# Mutating a minibinder against 2-amino-4-hydroxy-6-hydroxymethyldihydropteridine pyrophosphokinase

The target is 2-amino-4-hydroxy-6-hydroxymethyldihydropteridine pyrophosphokinase from a Gammaproteobacteria bacterium.

Target sequence: MVPIAEHGYLLGIGSNLSPDDNIGHIVHHLLSQFDTMIVSSVLCIPPVGMESENDFLNLVAYIPTPCPQPELKAFCNQVEIKLGRDRTDPNSHIKDRPADLDILTAITDIYHYHTAVAAITDEAFLHPLLDELLAYIHHKPRPLNTPGIMIQSHGLTFGKTATTIYR

Starting binder sequence: MELKVAYEATHEDVVDLVEVYKTDEGLYVILIKNKDVYTHTPDITREQAIDILEDIGLLKNIEEKL

Modelled complex:
């Protein structure tokens, strides 16, 4: 078993444009910067409040790292820009998002983190994914009955269930 | 844990190696390697392991060894 550092960040990750490819691309970039991550299942979620009818693929992740939050935020923004999001567009919040990376919270000790998922984010579609991820990290049964969607792109295979990915 | 399968992939496969382990409790763990990247599952059921192996395209090669 690969040891996982107790401190890091929980991230929300999504894409509604070529999402099989772009979700793999996002995780590939994260692994190029951070050697280890834990990911949830990938789920398909309908768009809400957007001009697009494209469904999202969404997951959550734990990134063990001592990296300061502003540096992680800058890196997440760079990934979003590289994959084509234009945040200077005043309508960007309702347009297609090839990559959407959101820092949900900083974590001091993931192994003793018992905060209710509704306190982590008010985005209800992320709650089942956070429940799954935390159950996995805490060695508890998977609380989801539905298998995720497999992502096979950018040299990665994940998304059916929570997994640990490392280099 | 007991190693049930070690499948080294060919050039036509998307991964380099898949290993499937069976735990003392009758659950499974899948380790997938591609180049320098490793991915492993938690303890999963046989049905979940079969589902993953089918989506990878390797169930036919592995099923009788599970």
């Amino acid at each position: 078993m690969v040891p996982i550092a107790e401190h890091g960040y929980l991230l929300g990750i999504g894409s509604n444009l070529s999402p099989d490819d772009n979700i793999g691309h996002i995780v590939h970039h994260l692994l190029s910067q951070f050697d280890t991550m834990i990911v949830s299942s990938v789920l398909c979620i309908p768009p809400v409040g957007m001009e697009s009818e494209n469904d999202f693929l969404n997951l959550v992740a734990y990134i063990p790292t001592p990296c300061p939050q502003p540096e992680l935020k800058a890196f997440c923004n760079q990934v979003e820009i590289k994959l084509g999001r234009d945040r200077t567009d005043p309508n960007s919040h309702i347009k297609d998002r090839p990559a959407d990376l959101d820092i949900l919270t900083a974590i001091t000790d993931i192994y003793h983190y018992h905060t209710a998922v509704a306190a982590i984010t008010d985005e209800a579609f992320l709650h089942p994914l956070l429940d799954e991820l935390l159950a996995y990290i805490h060695h508890k049964p998977r609380p989801l009955n539905t298998p995720g969607i497999m992502i096979q792109s950018h040299g990665l295979t994940f998304g059916k269930t929570a997994t640990t990915i490392y280099r | 844990m007991e190693l049930k399968v070690a499948y080294e992939a060919t050039h036509e496969d998307v991964v380099d190696l898949v290993e499937v382990y069976k735990t003392d409790e009758g659950l499974y763990v899948i380790l997938i390697k591609n180049k320098d990247v490793y991915t492993h599952t938690p303890d999963i059921t046989r049905e979940q392991a079969i589902d993953i192996l089918e989506d990878i395209g390797l169930l036919k090669n592995i099923e009788e060894k599970l």

All structures and outcomes here are computed predictions, and none has been confirmed by experiment.

## Round 1: p.Ile52Val

With p.Ile52Val in its first helix, the binder scores far below the starting design, our initial reference. Both side chains rest against target Lys160, and binder Asp51 even adds packing there. The contacts don't explain the drop, though one carbon fewer may leave the helix less snugly seated.

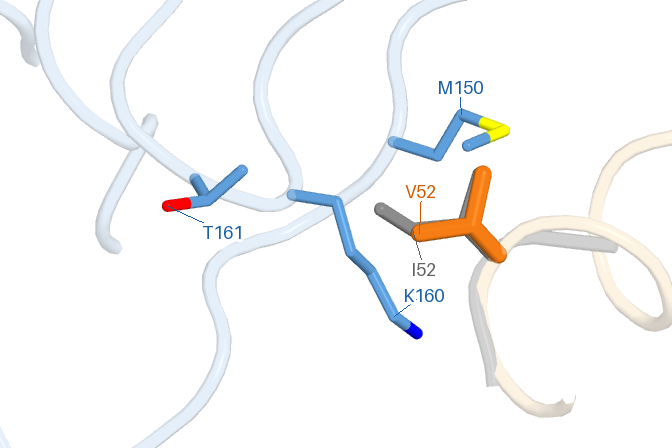
Binder mutation p.Ile52Val, with the old side chain gray, the new one orange, and target Met150, Lys160 and Thr161 blue. In every panel, a dashed line is a polar contact in that particular model; some don't hold up in repeat predictions, and the text doesn't count them.

## Round 2: p.His40Gln

The modelled interface is essentially unchanged by p.His40Gln, in the binder's fourth strand, so histidine stays. Glutamine keeps the backbone hydrogen bond with target Thr164 but stops packing against it, and binder Thr41 loses target Thr161. Backbone pairing probably matters more here than the ring.

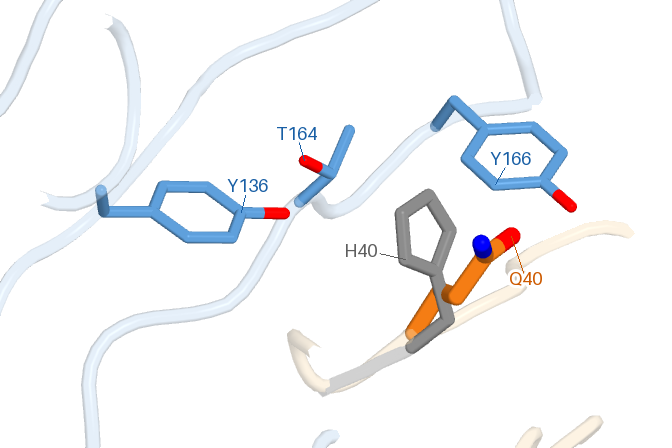
Binder p.His40Gln beside target Tyr136, Thr164 and Tyr166.

## Round 3: p.Pro42Thr and p.Asp55Met

Together, p.Pro42Thr in a loop and p.Asp55Met in the helix score far below the reference and are discarded. Threonine touches target Tyr136 as proline does. Methionine retains target Met150 but gives up the packing and salt bridge with target Lys160. The missing charge pair is a plausible cause, although neither mutation is tested alone.

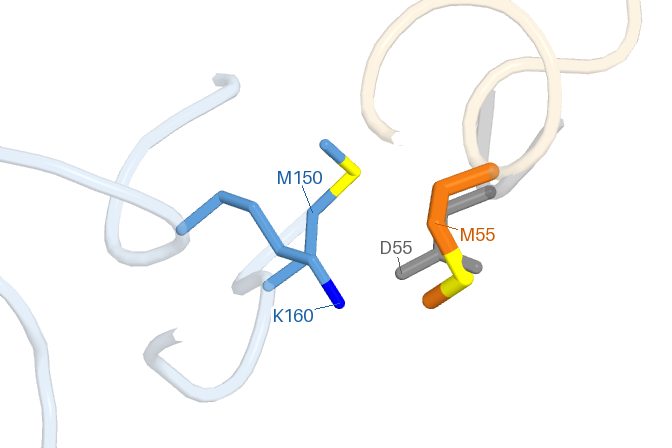
Binder p.Asp55Met with target Met150 and Lys160.

## Round 4: p.Thr39Ser

On the fourth strand, p.Thr39Ser scores about level with the reference and is not kept. Lacking threonine's methyl group, serine holds target Ile165 but loses Thr163. Binder Pro42 and Ile52 pick up target Thr161 and Met150, respectively, which may compensate.

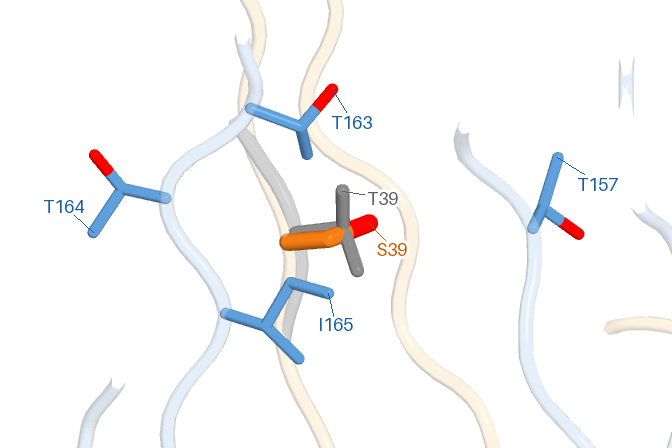
Binder p.Thr39Ser near target Thr157, Thr163, Thr164 and Ile165.

## Round 5: p.Tyr38Arg and p.Ile56Val

Combining p.Tyr38Arg and p.Ile56Val makes little difference, and the reference stands. On the fourth strand, arginine preserves both the packing and the backbone hydrogen bond with target Tyr166, suggesting that an aromatic ring is optional. In the helix, the shorter valine reaches target Met150 but no longer Thr157.

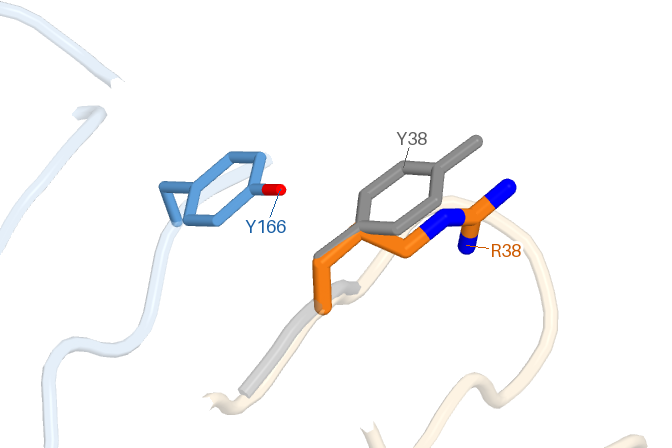
Binder p.Tyr38Arg next to target Tyr166.

## Round 6: p.His40Ser and p.Asp55Trp

The modelled interface deteriorates sharply with p.His40Ser and p.Asp55Trp, so both are dropped. Serine keeps only the backbone bond to target Thr164. Tryptophan lies against target Met150, which binder Ile56 stops touching, and loses target Lys160 entirely. As in round 3, a large decline accompanies removal of the Asp55 salt bridge, but a second mutation again clouds the cause.

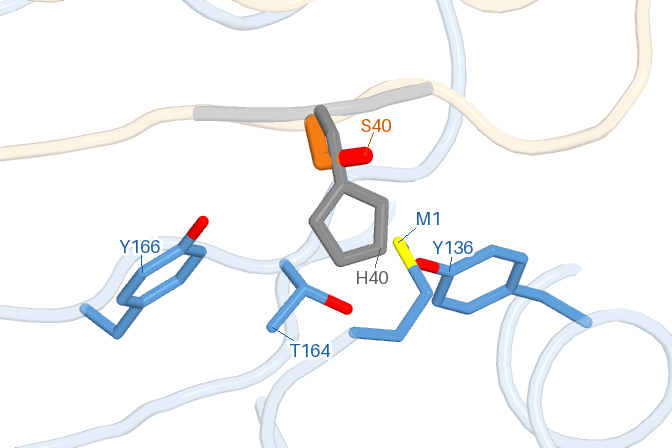
Binder p.His40Ser among target Met1, Tyr136, Thr164 and Tyr166.

## Round 7: p.Asp13Gly and p.Val37Tyr

The loop mutations p.Asp13Gly and p.Val37Tyr score above the reference, and both carry forward. Binder position 13 has no stable target contact before or after. Where Val37 touches only target Leu156, tyrosine spreads over target Leu31, Gly155, Leu156, Ile165 and Arg167 and hydrogen bonds to His28. A large ring with a polar tip appears to suit this mostly nonpolar patch.

Elsewhere, binder His11 gains target Gln152 and Gly155, binder Glu12 gains target Ser153, and binder Asp36 loses its salt bridge with target Arg167. This round alone cannot divide the credit between the mutations.

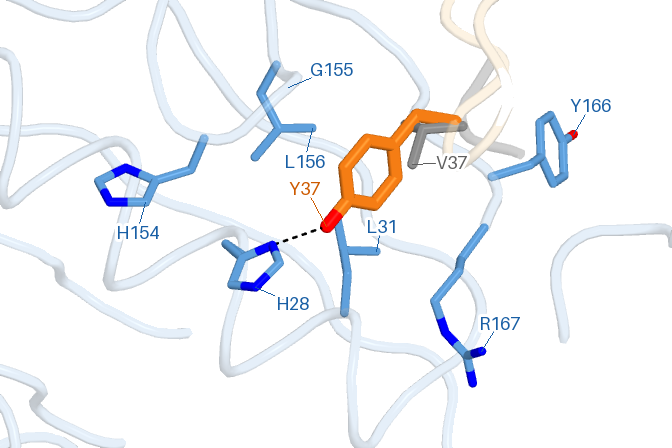
Binder p.Val37Tyr with target residues including His28, Leu31, Gly155, Leu156 and Arg167.

## Round 8: p.Tyr38Val and p.Thr41Trp

With p.Tyr38Val and p.Thr41Trp on the fourth strand, the design roughly matches the new reference, and neither is adopted. Valine keeps the backbone bond and packing with target Tyr166 but loses Met1. Tryptophan replaces threonine's glancing contacts with packing against target Thr157 and Thr163 and a hydrogen bond to Thr161.

Binder His40 gains backbone hydrogen bonds to target Tyr136 and Thr163 but stops packing against Thr164, while binder Glu12 loses target Ser153 and His154. The gains and losses may simply cancel.

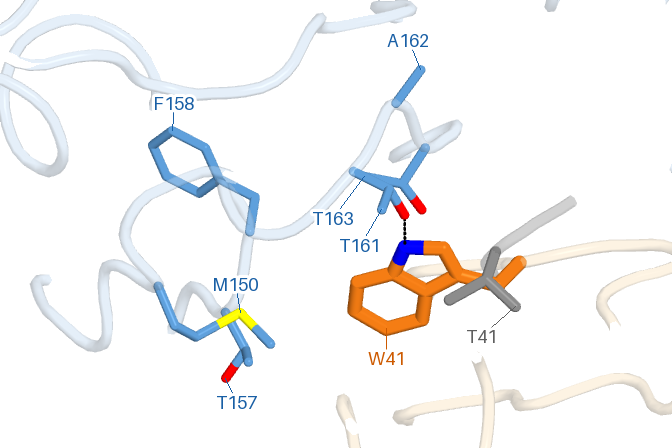
Binder p.Thr41Trp with target residues including Thr157, Thr161 and Thr163.

## Round 9: p.His11Val

In the first strand, p.His11Val scores below the reference, so histidine remains. Histidine sits against target Gln152 and Gly155, whereas valine only grazes Gln152. Binder Glu12 and Val14 also lose target Ser153 and Gly155, respectively. A short, branched side chain seems unable to span this stretch.

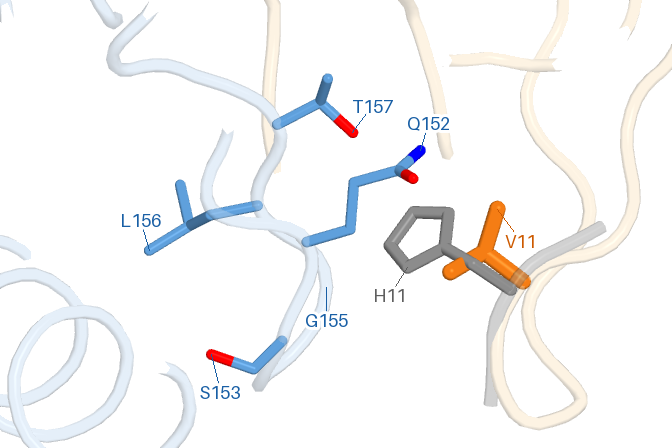
Binder p.His11Val facing target Gln152, Ser153, Gly155, Leu156 and Thr157.

## Round 10: p.Glu12Pro and p.Asp51Thr

Under p.Glu12Pro and p.Asp51Thr, the modelled interface deteriorates greatly, and the reference holds. Despite a nearby like charge on target Asp21, binder Glu12 contacts target Ser153 and hydrogen bonds to the His154 backbone. Proline makes no lasting contact, and binder His11 and Val14 lose their packing too. In the helix, neutral threonine cannot keep the salt bridge to target Lys160. Either loss could account for the result.

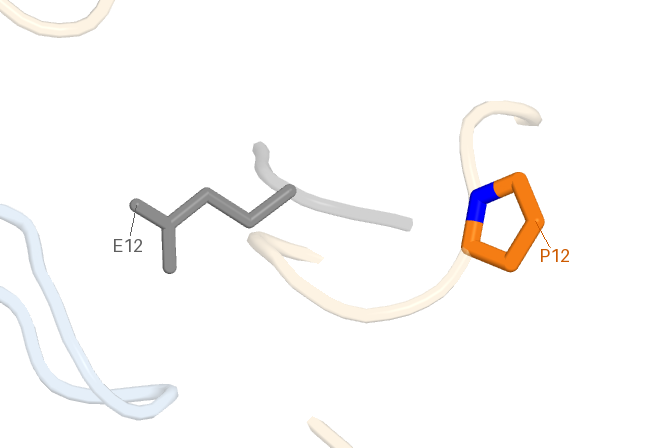
Binder p.Glu12Pro, with the old binder overlaid on the new pose and no target residue close enough to draw.

## Round 11: p.Pro42Ala

The modelled interface improves with p.Pro42Ala, which joins the reference. Alanine keeps target Tyr136 and adds packing and a backbone hydrogen bond with target Ala162, while binder Ile44 gains target Thr161. Proline has a constrained backbone and no amide hydrogen, so replacing it plausibly lets the strand pairing extend into this loop.

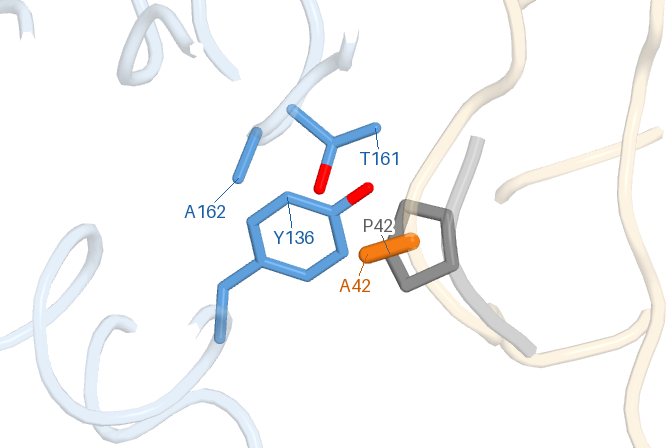
Binder p.Pro42Ala alongside target Tyr136, Thr161 and Ala162.

## Round 12: p.Asp36Asn

The loop mutation p.Asp36Asn scores on a par with the reference and is left behind. Both side chains merely brush target Tyr166 and Arg167. The salt bridge from this position is already absent after round 7, which may be why its charge is dispensable.

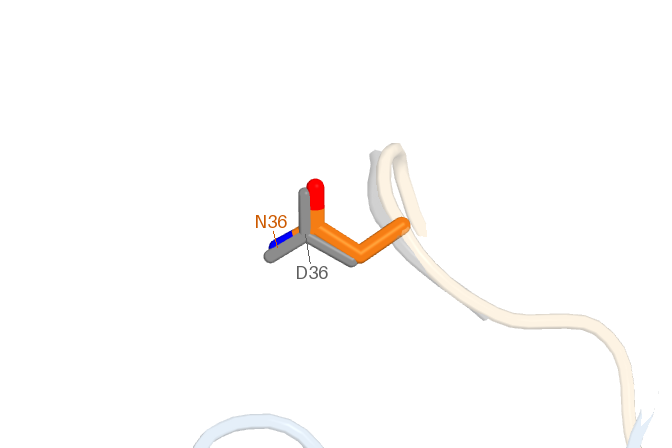
Binder p.Asp36Asn, with no target residue within drawing range.

## Round 13: p.Lys35Glu

Reversing a loop charge with p.Lys35Glu has no clear effect, so lysine stays. Neither residue engages the target consistently. A new hydrogen bond from binder Gln48 to the backbone of target Lys160 brings no evident benefit.

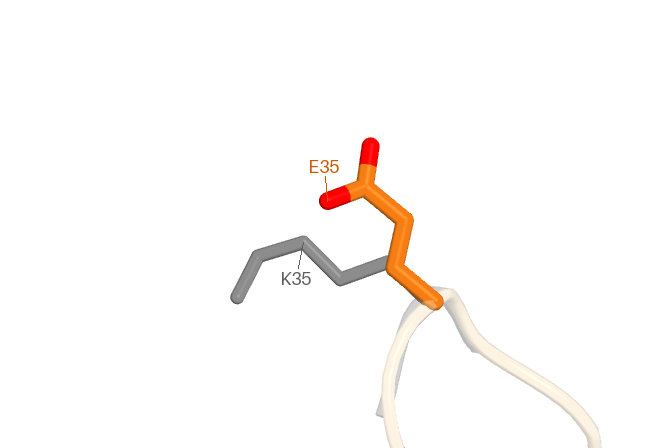
Binder p.Lys35Glu, with no target residue near enough to show.

## Round 14: p.Tyr37Val

The reversion p.Tyr37Val scores far below the reference, and tyrosine is retained. Valine touches target Leu156 and Arg167 but loses His28, Leu31 and Gly155. Binder His11 and Glu12 lose their packing as well, and the returning salt bridge from binder Asp36 to target Arg167 does not make up for it. Because binder Gly13 is still present, this round isolates the tyrosine's contribution.

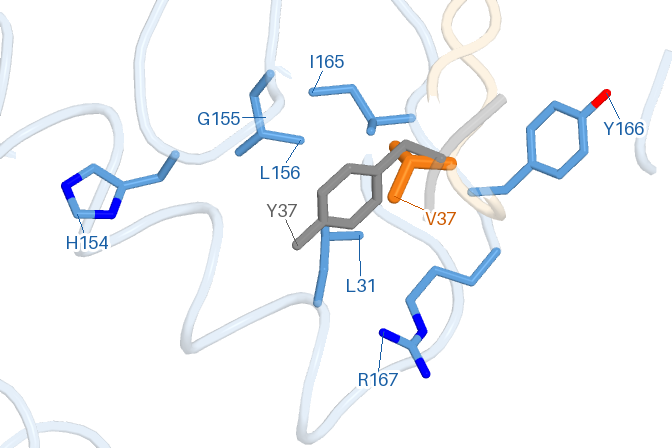
Binder p.Tyr37Val with target residues including Leu31, Gly155, Leu156 and Arg167.

## Round 15: p.His11Leu and p.Asn34Ser

Pairing p.His11Leu with p.Asn34Ser makes the modelled interface deteriorate steeply, and neither is kept. Leucine loses target Gln152 and Gly155. In its loop, serine preserves asparagine's hydrogen bond to the target Gly155 backbone and adds packing there, while binder Tyr37 loses that glycine. Round 9 makes the histidine's removal the likelier cause, though serine may contribute.

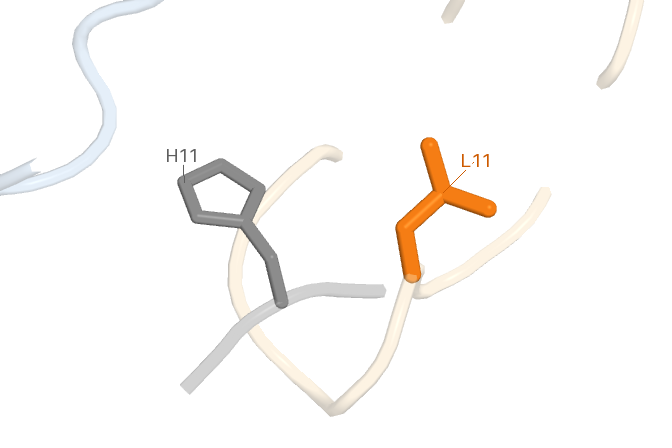
Binder p.His11Leu, with the old binder superimposed on the new pose and no target residue close enough to draw.

## Round 16: p.Ala42Ile

With p.Ala42Ile, the design scores below the reference, so alanine stays. Isoleucine still meets target Tyr136 but loses the packing and backbone bond with Ala162. Binder Thr41 and Ile44 lose target Thr161, and new hydrogen bonds from binder His40 and Thr41 do not compensate. Like threonine in round 3, isoleucine has an amide hydrogen yet fails to pair, suggesting that small size matters too.

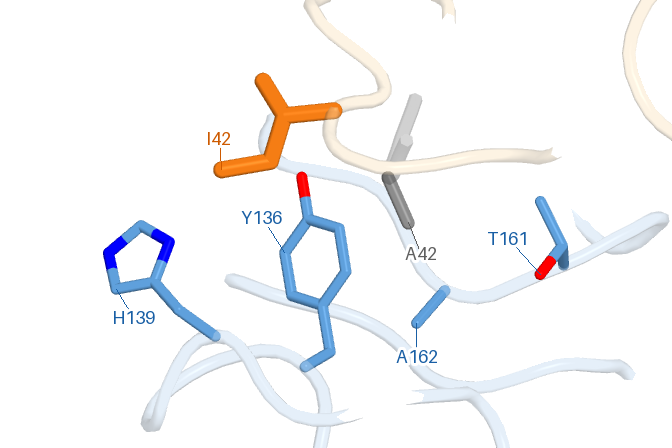
Binder p.Ala42Ile near target Tyr136, His139, Thr161 and Ala162.

## The design with p.Asp13Gly, p.Val37Tyr and p.Pro42Ala

The best design is the round 11 reference, which scores far above the start and has a confidently predicted interface.

Final binder sequence: MELKVAYEATHEGVVDLVEVYKTDEGLYVILIKNKDYYTHTADITREQAIDILEDIGLLKNIEEKL

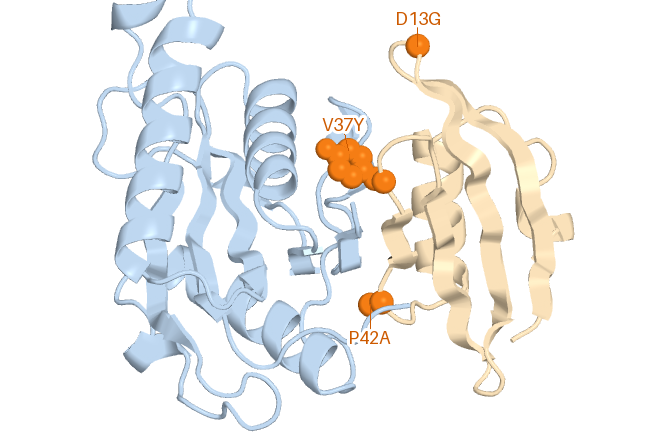
The whole final complex, with the target pale blue, the binder pale orange and side chains that differ from the start as orange spheres.

## What this target wants from a binder

The predictions favor a binder that pairs its backbone at positions 38, 40 and 42 with target Tyr166, Thr164 and Ala162. Side chains at binder positions 38 to 40 tolerate some variation, but position 42 does best with a small alanine, ahead of proline or bulky isoleucine.

They also favor tyrosine at binder position 37, covering target Leu31 and Leu156 and hydrogen bonding to His28, and histidine at binder position 11, against target Gln152 and Gly155. Around target Lys160, the preferred arrangement is binder Ile52 with acidic Asp51 and Asp55, although the evidence for those acids, as for binder Glu12, comes only from paired mutations.

For predicted binding, avoid valine at binder positions 11, 37 and 52, and be wary of proline at 12 or of neutralizing either helix acid. The charges at binder positions 35 and 36 appear to matter little.